Side-chain substitutions in a minibinder for the G133 protein

The target is the G133 protein, with this sequence: MTLIEQLLNDKKIISGFPGIGKSELFKIYGEARVSDSDSSKFPKDSFPANYVAHIKDLIVNSNKKYILVSSHKVVRDALVAEGIPFFLVYPNENCKDEYINRYIKRGSPEAFVSLLSNNFNNFVQECKTTNSPIATHIELSDGQYLSDVLSTIG

The starting minibinder has this sequence: NEEKKEIYLEDIYTMAEYFYDQGMPKLAAAFYLMKDLFEKGEPVSEFKGVKKTIDEQLEKYKGNPEKSQLAKFALDMLKQVIEFIKSQ

Co-folded model of the target and the binder:
Amino acid sequence: MTLIEQLLNDKKIISGFPGIGKSELFKIYGEARVSDSDSSKFPKDSFPANYVAHIKDLIVNSNKKYILVSSHKVVRDALVAEGIPFFLVYPNENCKDEYINRYIKRGSPEAFVSLLSNNFNNFVQECKTTNSPIATHIELSDGQYLSDVLSTIG
Amino acid sequence: NEEKKEIYLEDIYTMAEYFYDQGMPKLAAAFYLMKDLFEKGEPVSEFKGVKKTIDEQLEKYKGNPEKSQLAKFALDMLKQVIEFIKSQ
């Protein structure tokens, strides 16, 4: 059961682009094994250090397999600065039409869809600005969801 | 059979993060507040501060097409959140 304990300590931190299919992980693994930490709940006078401390607590003290984190640049930069490995998951630039359709199909507000439509390439390019050996980039092809690349993540 | 219309906390948050990354931290803060108010189920009257900030950003950036457009999307999002609340 040391082997089983070792497997349960294999946690994966995922920072994910809007629409990659994070909800499917909850359906597959349940709330017991997946967390999604809302960075907007953390006081701004200690942010992002307080958010990173929360993530460390989940790593050490929870049985989560997948720890979903904010895709905000300041959070990604803080994870890099703290030496916390993570996966950054975002679409290939040519997936725009599919992602816009995903947002429309799920019922997102027109304002959100318009912002993403007008700025899709900027959103994708911003993800690419995180350059670090501990930030593993996973670029999704057209038609792929996060669940399709879980074997790569582990 | 009506068109699906939802207000997702993640959508509000994604817009806020983008506003911050584009150098509009007050607009981002307005959206963090809007997310909190919506999540708590607060009445429309509590959103006046969000609208005030967005209107100020629209005026501040009226000479900057890119930032002005972001503030316009923010106003549209607030209107859609308010419409959703009133429909409940």

All structures and binding outcomes here are predictions rather than measurements, and they may be mistaken.

What happens when two binder methionines become phenylalanines, through M15F and M77F? The variant ranks about level with the starting design, which remains our baseline, the best design so far. Phe15, in helix 1, keeps the methionine's contacts with target Phe112 and Leu115 and adds Ala111. Phe77, in helix 4, still lies against target Pro109 and Ala111. This nonpolar patch seems to accept either side chain.

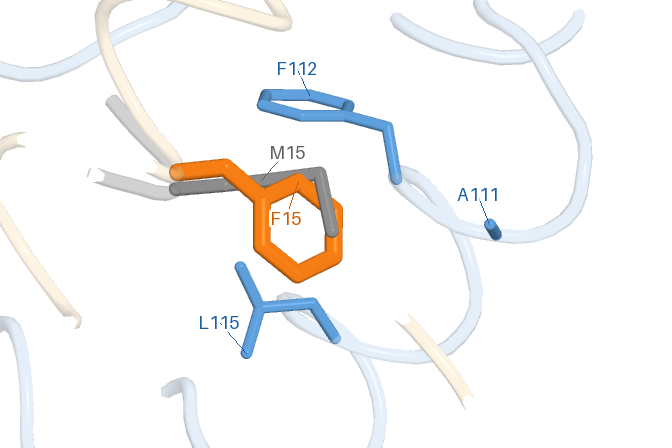
M15F, with the old side chain in gray, the new one in orange, and target Ala111, Phe112 and Leu115 in blue. These views use one predicted model apiece and draw its polar contacts as dashes; a bond that most other predictions lack is treated as absent in the text.

How does the design respond to I7F and Y18L, both in helix 1? It scores about the same, so neither is kept. Leu18 still meets target Phe123, but loses the tyrosine's contact with Leu115 and its hydrogen bonds to Asn119 and Asn122. Phe7 gains contact with target Arg106, which might offset those losses.

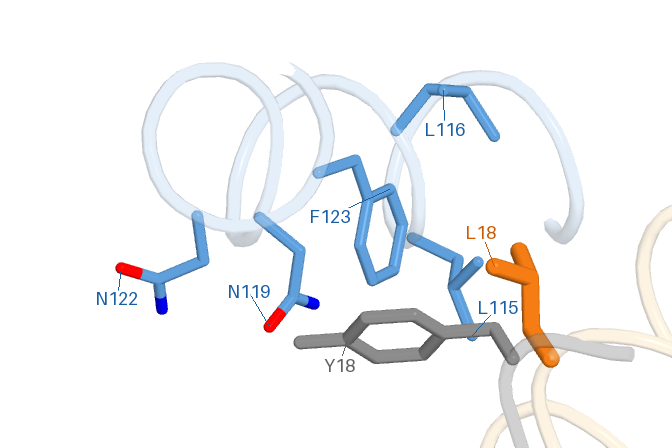
Y18L beside target Leu115, Asn119, Asn122 and Phe123.

What about F19L together with M77W? This variant ranks far worse than the baseline. Originally, binder Phe19 rests on target Leu115, and Met77 on target Pro109 and Ala111. The variant cannot be placed reliably, so its contacts are unknown. Tryptophan may be too bulky here, though the loss of the ring at position 19 could also matter.

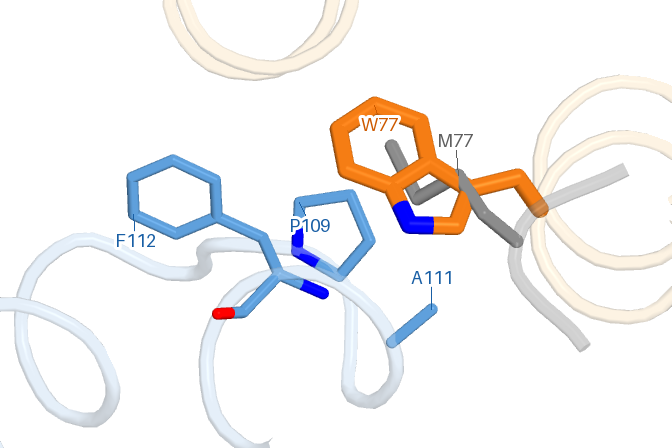
M77W near target Pro109, Ala111 and Phe112.

Does pairing D76E with M77F in helix 4 make a difference? The prediction is essentially a tie, and the baseline stays. Either acid at position 76 only grazes target Ala111. Phe77 retains target Pro109 and Ala111 and also reaches Phe112, while contacts elsewhere are both gained and lost.

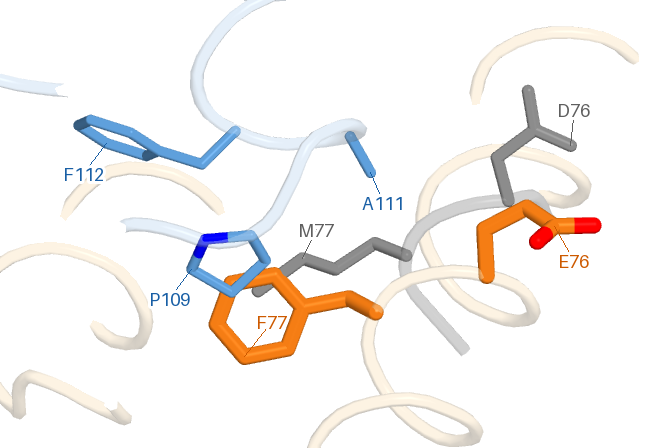
D76E and M77F with target Pro109, Ala111 and Phe112.

What if two acids in helix 1 become aromatic, through D11F and E17Y? The result is expected to be a much weaker binder, and it has no dependable modelled position. In the baseline, Asp11 forms a salt bridge with target Arg106 and a hydrogen bond with Ser108, while Glu17 hydrogen-bonds to target Ser70. Phenylalanine can replace neither polar interaction of Asp11, a plausible cause, although this step cannot separate the substitutions.

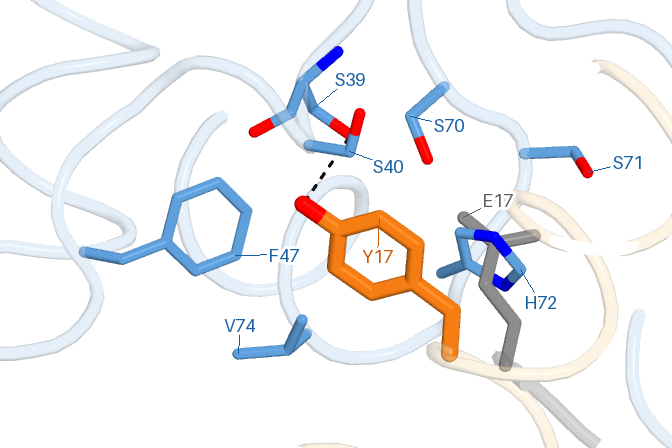
E17Y among target Ser39, Ser40, Ser70 and His72.

Where do F73D and Q80N, both in helix 4, leave us? The variant comes out behind in the prediction. Phe73 lies against target Ser114, Leu115 and Asn118, whereas Asp73 hardly reaches the surface. Asn80, shorter than glutamine, keeps a hydrogen bond to the backbone of target Ala111 but loses the one to Glu110. Either loss could contribute.

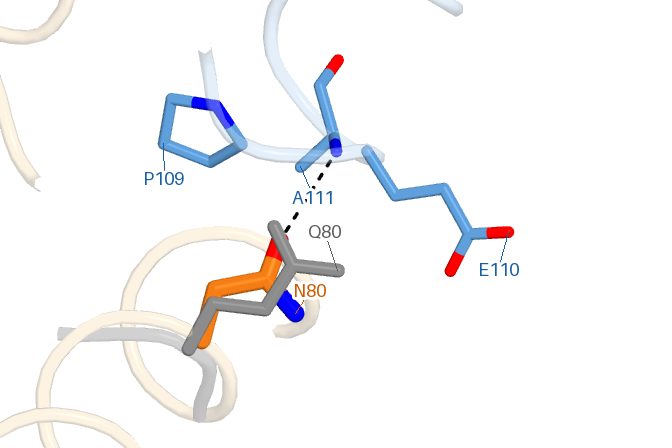
Q80N near target Pro109, Glu110 and Ala111.

How do T14M in helix 1 and E39P in helix 2 fare? They score far below the baseline, with no trustworthy arrangement of the complex. Thr14 normally sits against target Pro18, Phe112 and Phe123, where methionine may not fit. Proline removes the salt bridge from Glu39 to target Lys41 and could also distort its helix.

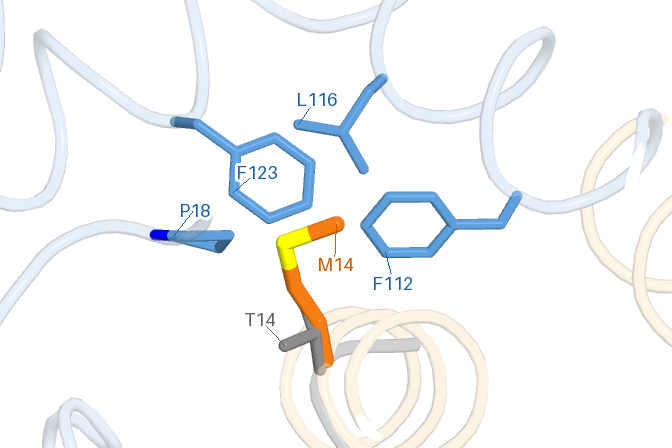
T14M, laid onto the baseline's pose, with target Pro18, Phe112 and Phe123.

And if D11F comes with Q69N? The variant ranks far worse, and its placement is uncertain. Binder Gln69, in helix 4, only brushes target Asn118, so shortening it should cost little. Suspicion falls again on D11F, which removes the charged partner of target Arg106.

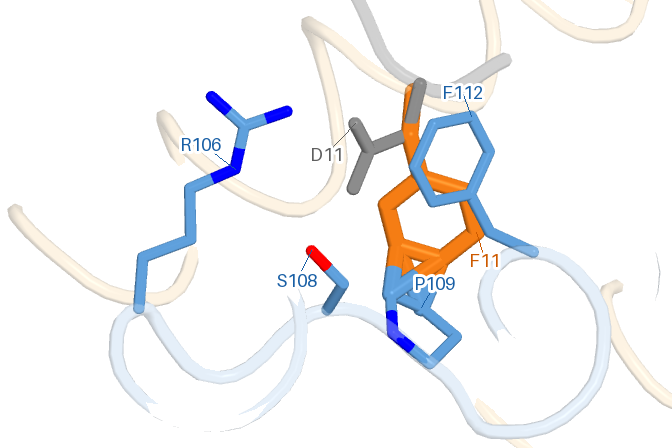
D11F beside target Arg106, Ser108, Pro109 and Phe112.

What follows from Y20E in helix 1 combined with F73D? This design is expected to be a stronger binder, and it becomes the baseline. Glu20 gives up the tyrosine's packing against target His72 and lies near target Lys44, whose positive charge may favor an acid. Asp73 keeps only target Leu115 of the ring's three partners. Since F73D also appeared in a step that fell behind, its companion may decide the outcome, but neither substitution is tested alone.

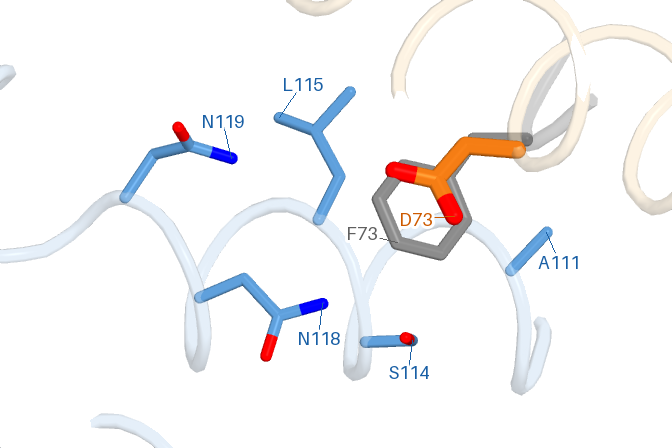
F73D with target Ser114, Leu115 and Asn118.

What do two arginines, Y18R and K35R, do to this baseline? The ranking hardly moves, and neither is carried forward. Arg18 keeps target Phe123 but trades hydrogen bonds to Asn119 and Asn122 for one to Ser71. In helix 2, Arg35 gains a salt bridge with target Asp38 while approaching the like charge of target Lys41. The gains and costs may cancel.

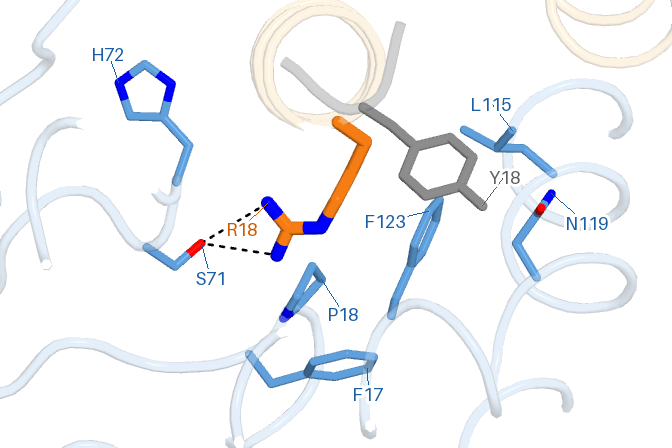
Y18R among target Pro18, Ser71, Asn119 and Phe123.

What of two leucines, Y13L and D76L? The variant comes out ahead in the prediction, so both join the baseline. In helix 1, Leu13 loses the tyrosine's hydrogen bond to target Ser39 and only skims that region, while binder Glu17 picks up a bond to the same serine. Leu76 settles against target Glu110 and Ala111, where aspartate made almost no contact. Better packing and one less acid near Glu110 could explain the gain, though the credit belongs to the pair.

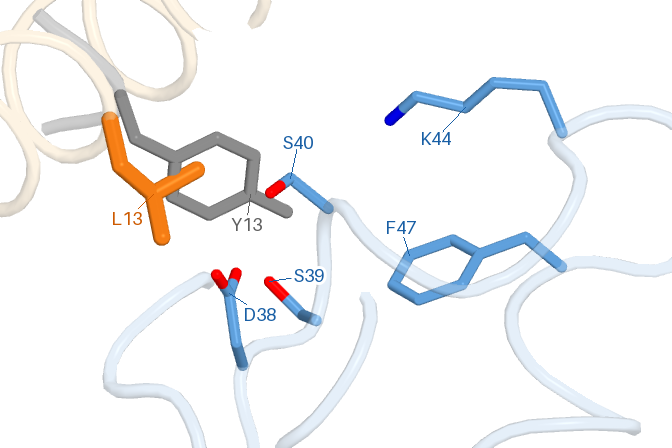
Y13L near target Asp38, Ser39 and Ser40.

How does the design take D11K with L76Y? It is expected to be a far weaker binder, and its contacts cannot be read with confidence. Lysine puts a positive charge where Asp11 paired with target Arg106, so repulsion is a likely cause. Tyrosine may also fit poorly where Leu76 met target Glu110 and Ala111.

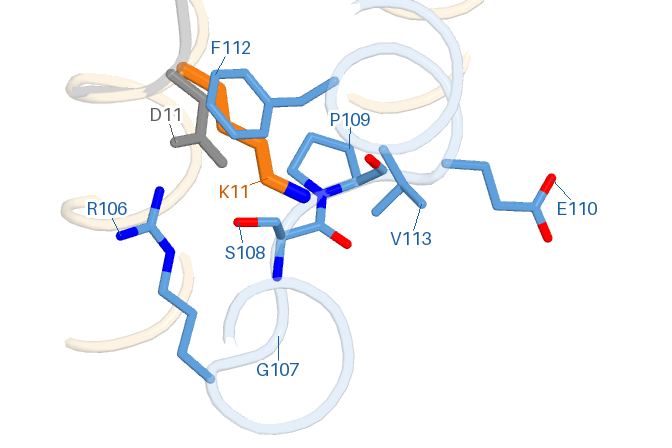
D11K, laid onto the baseline's pose, with target Arg106, Ser108 and Phe112.

Suppose we make T53I and Q80E: what changes? The variant scores level with the baseline, which stays. Position 53, in helix 3, has no lasting target contact with either side chain. Glu80 preserves both hydrogen bonds to the backbone of target Glu110 and Ala111, apparently tolerating the nearby negative charge of Glu110.

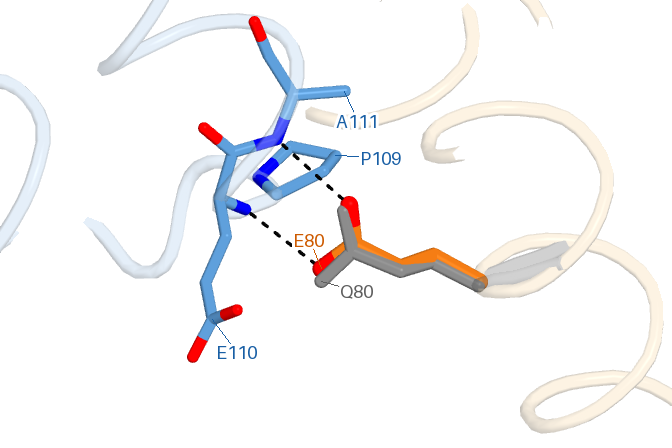
Q80E beside target Pro109, Glu110 and Ala111.

What is the effect of D21L and L76I? The prediction is about even, and neither is retained. In helix 1, Leu21 exchanges a hydrogen bond to target His72 for packing against His72 and Glu126, removing a like charge near the latter. Ile76 holds target Ala111 but loses Glu110, perhaps offsetting any benefit.

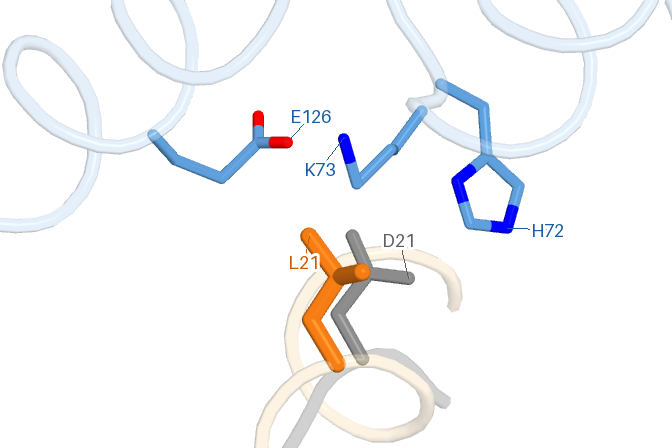
D21L with target His72, Lys73 and Glu126.

Where does E17Y land when joined by D73I? It scores below the baseline. Tyr17 keeps the glutamate's contacts with target Ser39 and His72 and adds Ser70. Ile73 gains packing but loses the aspartate's hydrogen bond to target Ser114. Elsewhere, binder Thr14 loses target Phe123, and binder Tyr18 its hydrogen bond to target Asn119, so the new contacts may come at the expense of helix 1's fit.

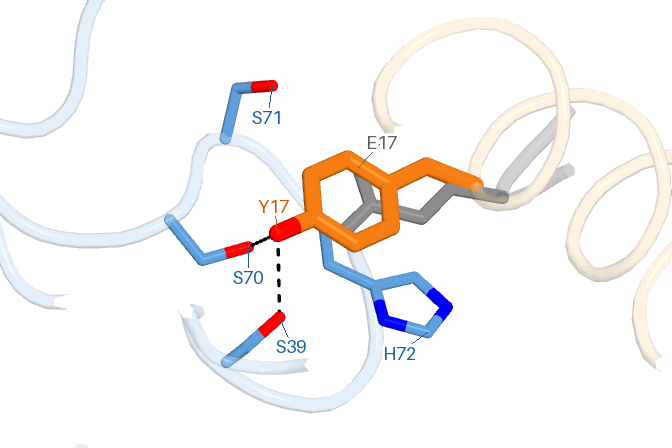
E17Y beside target Ser39, Ser70 and His72.

How about D73Y with Q80E? The two designs rank alike, and the baseline is unchanged. Tyr73 lies against target Ser114 and Leu115 and hydrogen-bonds to Asn118 in place of Ser114. Glu80 again keeps both backbone hydrogen bonds, suggesting that reach matters more than charge at that position.

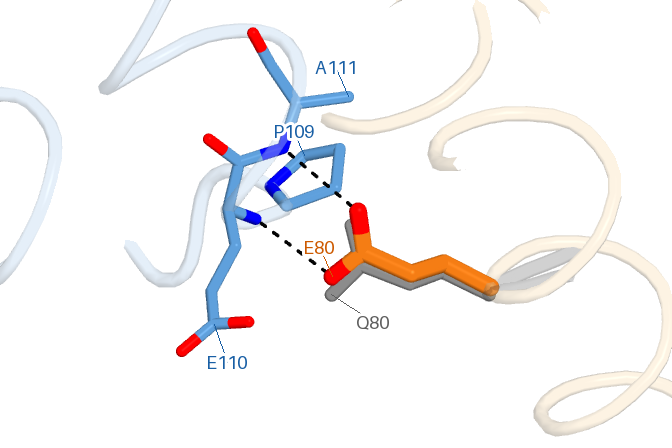
Q80E with target Pro109, Glu110 and Ala111.

What comes of I7L and E20Q? The variant is neither ahead nor behind in the prediction, and is not kept. Leu7 adds target Gly107 to the isoleucine's contacts with Arg106 and Ser108. Gln20 loses the salt bridge that Glu20 makes with target Lys44 in the current baseline. Either that bridge is worth little or the added packing compensates.

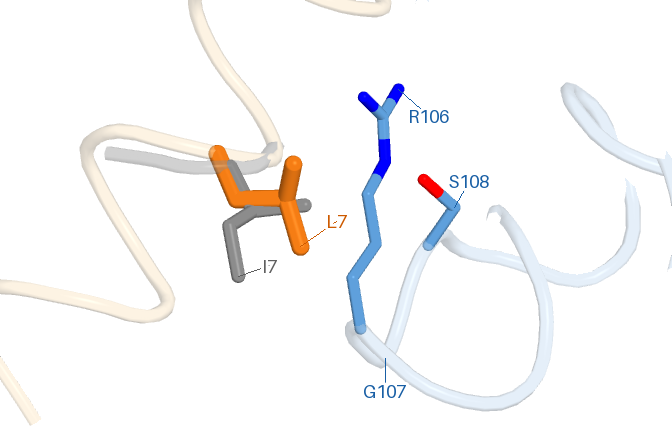
I7L near target Arg106, Gly107 and Ser108.

And what does E17Y do alongside Y18I? This design ranks worse than the baseline. Tyr17 bonds to target Ser39 and rests against Ser70 and His72. Ile18 retains target Leu115 and Phe123 but cannot hydrogen-bond to Asn119 or Asn122. Other replacements of Tyr18 were tolerated, whereas every variant containing E17Y falls behind, which points toward position 17 without proving it responsible.

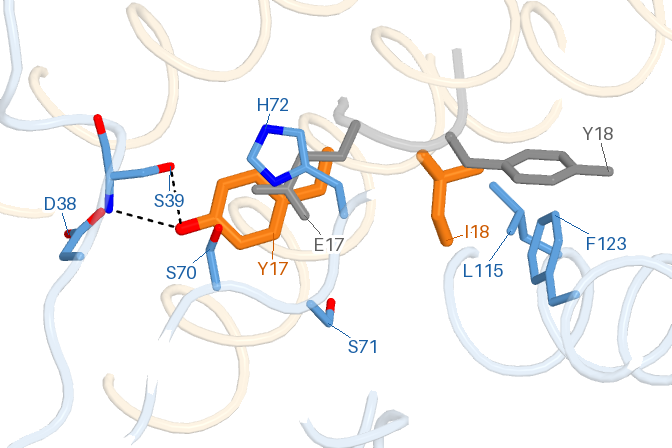
E17Y and Y18I among target Ser39, Ser70, His72, Leu115 and Phe123.

The best design overall carries Y13L, Y20E, F73D and D76L, and it ranks far better than the start, with a confidently predicted interface. Its sequence is: NEEKKEIYLEDILTMAEYFEDQGMPKLAAAFYLMKDLFEKGEPVSEFKGVKKTIDEQLEKYKGNPEKSQLAKDALLMLKQVIEFIKSQ

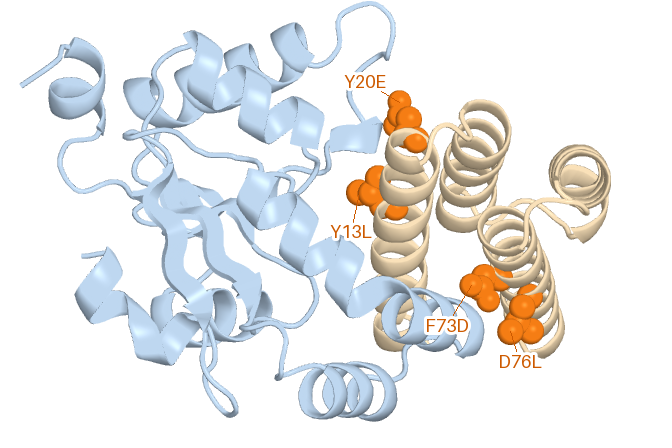
The final complex, with the target in pale blue, the binder in pale orange, and side chains that differ from the start as orange spheres.

So what does this target want from a binder? The predictions favor an interface carried mainly by helices 1 and 4. In helix 1, they favor an acid at position 11 facing target Arg106 and Ser108, a compact residue at 14, and nonpolar side chains at 15 and 19 against the patch around target Leu115. Glutamate suits position 17, near target Ser39 and His72, and position 20, near target Lys44. Binder Tyr18 supplies both packing and hydrogen bonds, though it appears replaceable. From helix 2, Lys35 and Glu39 pair with target Asp38 and Lys41.

In helix 4, the predictions favor an aliphatic residue at 76, seen together with leucine at 13, and methionine or phenylalanine at 77. Position 80 does well with a side chain long enough to bond to the backbone of both target Glu110 and Ala111, while 73 accepts aspartate or tyrosine. The clearest thing to avoid is an aromatic or positive residue in place of Asp11. E17Y is also suspect, and T14M, F19L, E39P, D73I, L76Y, M77W and Q80N deserve caution, although each was seen only alongside another substitution.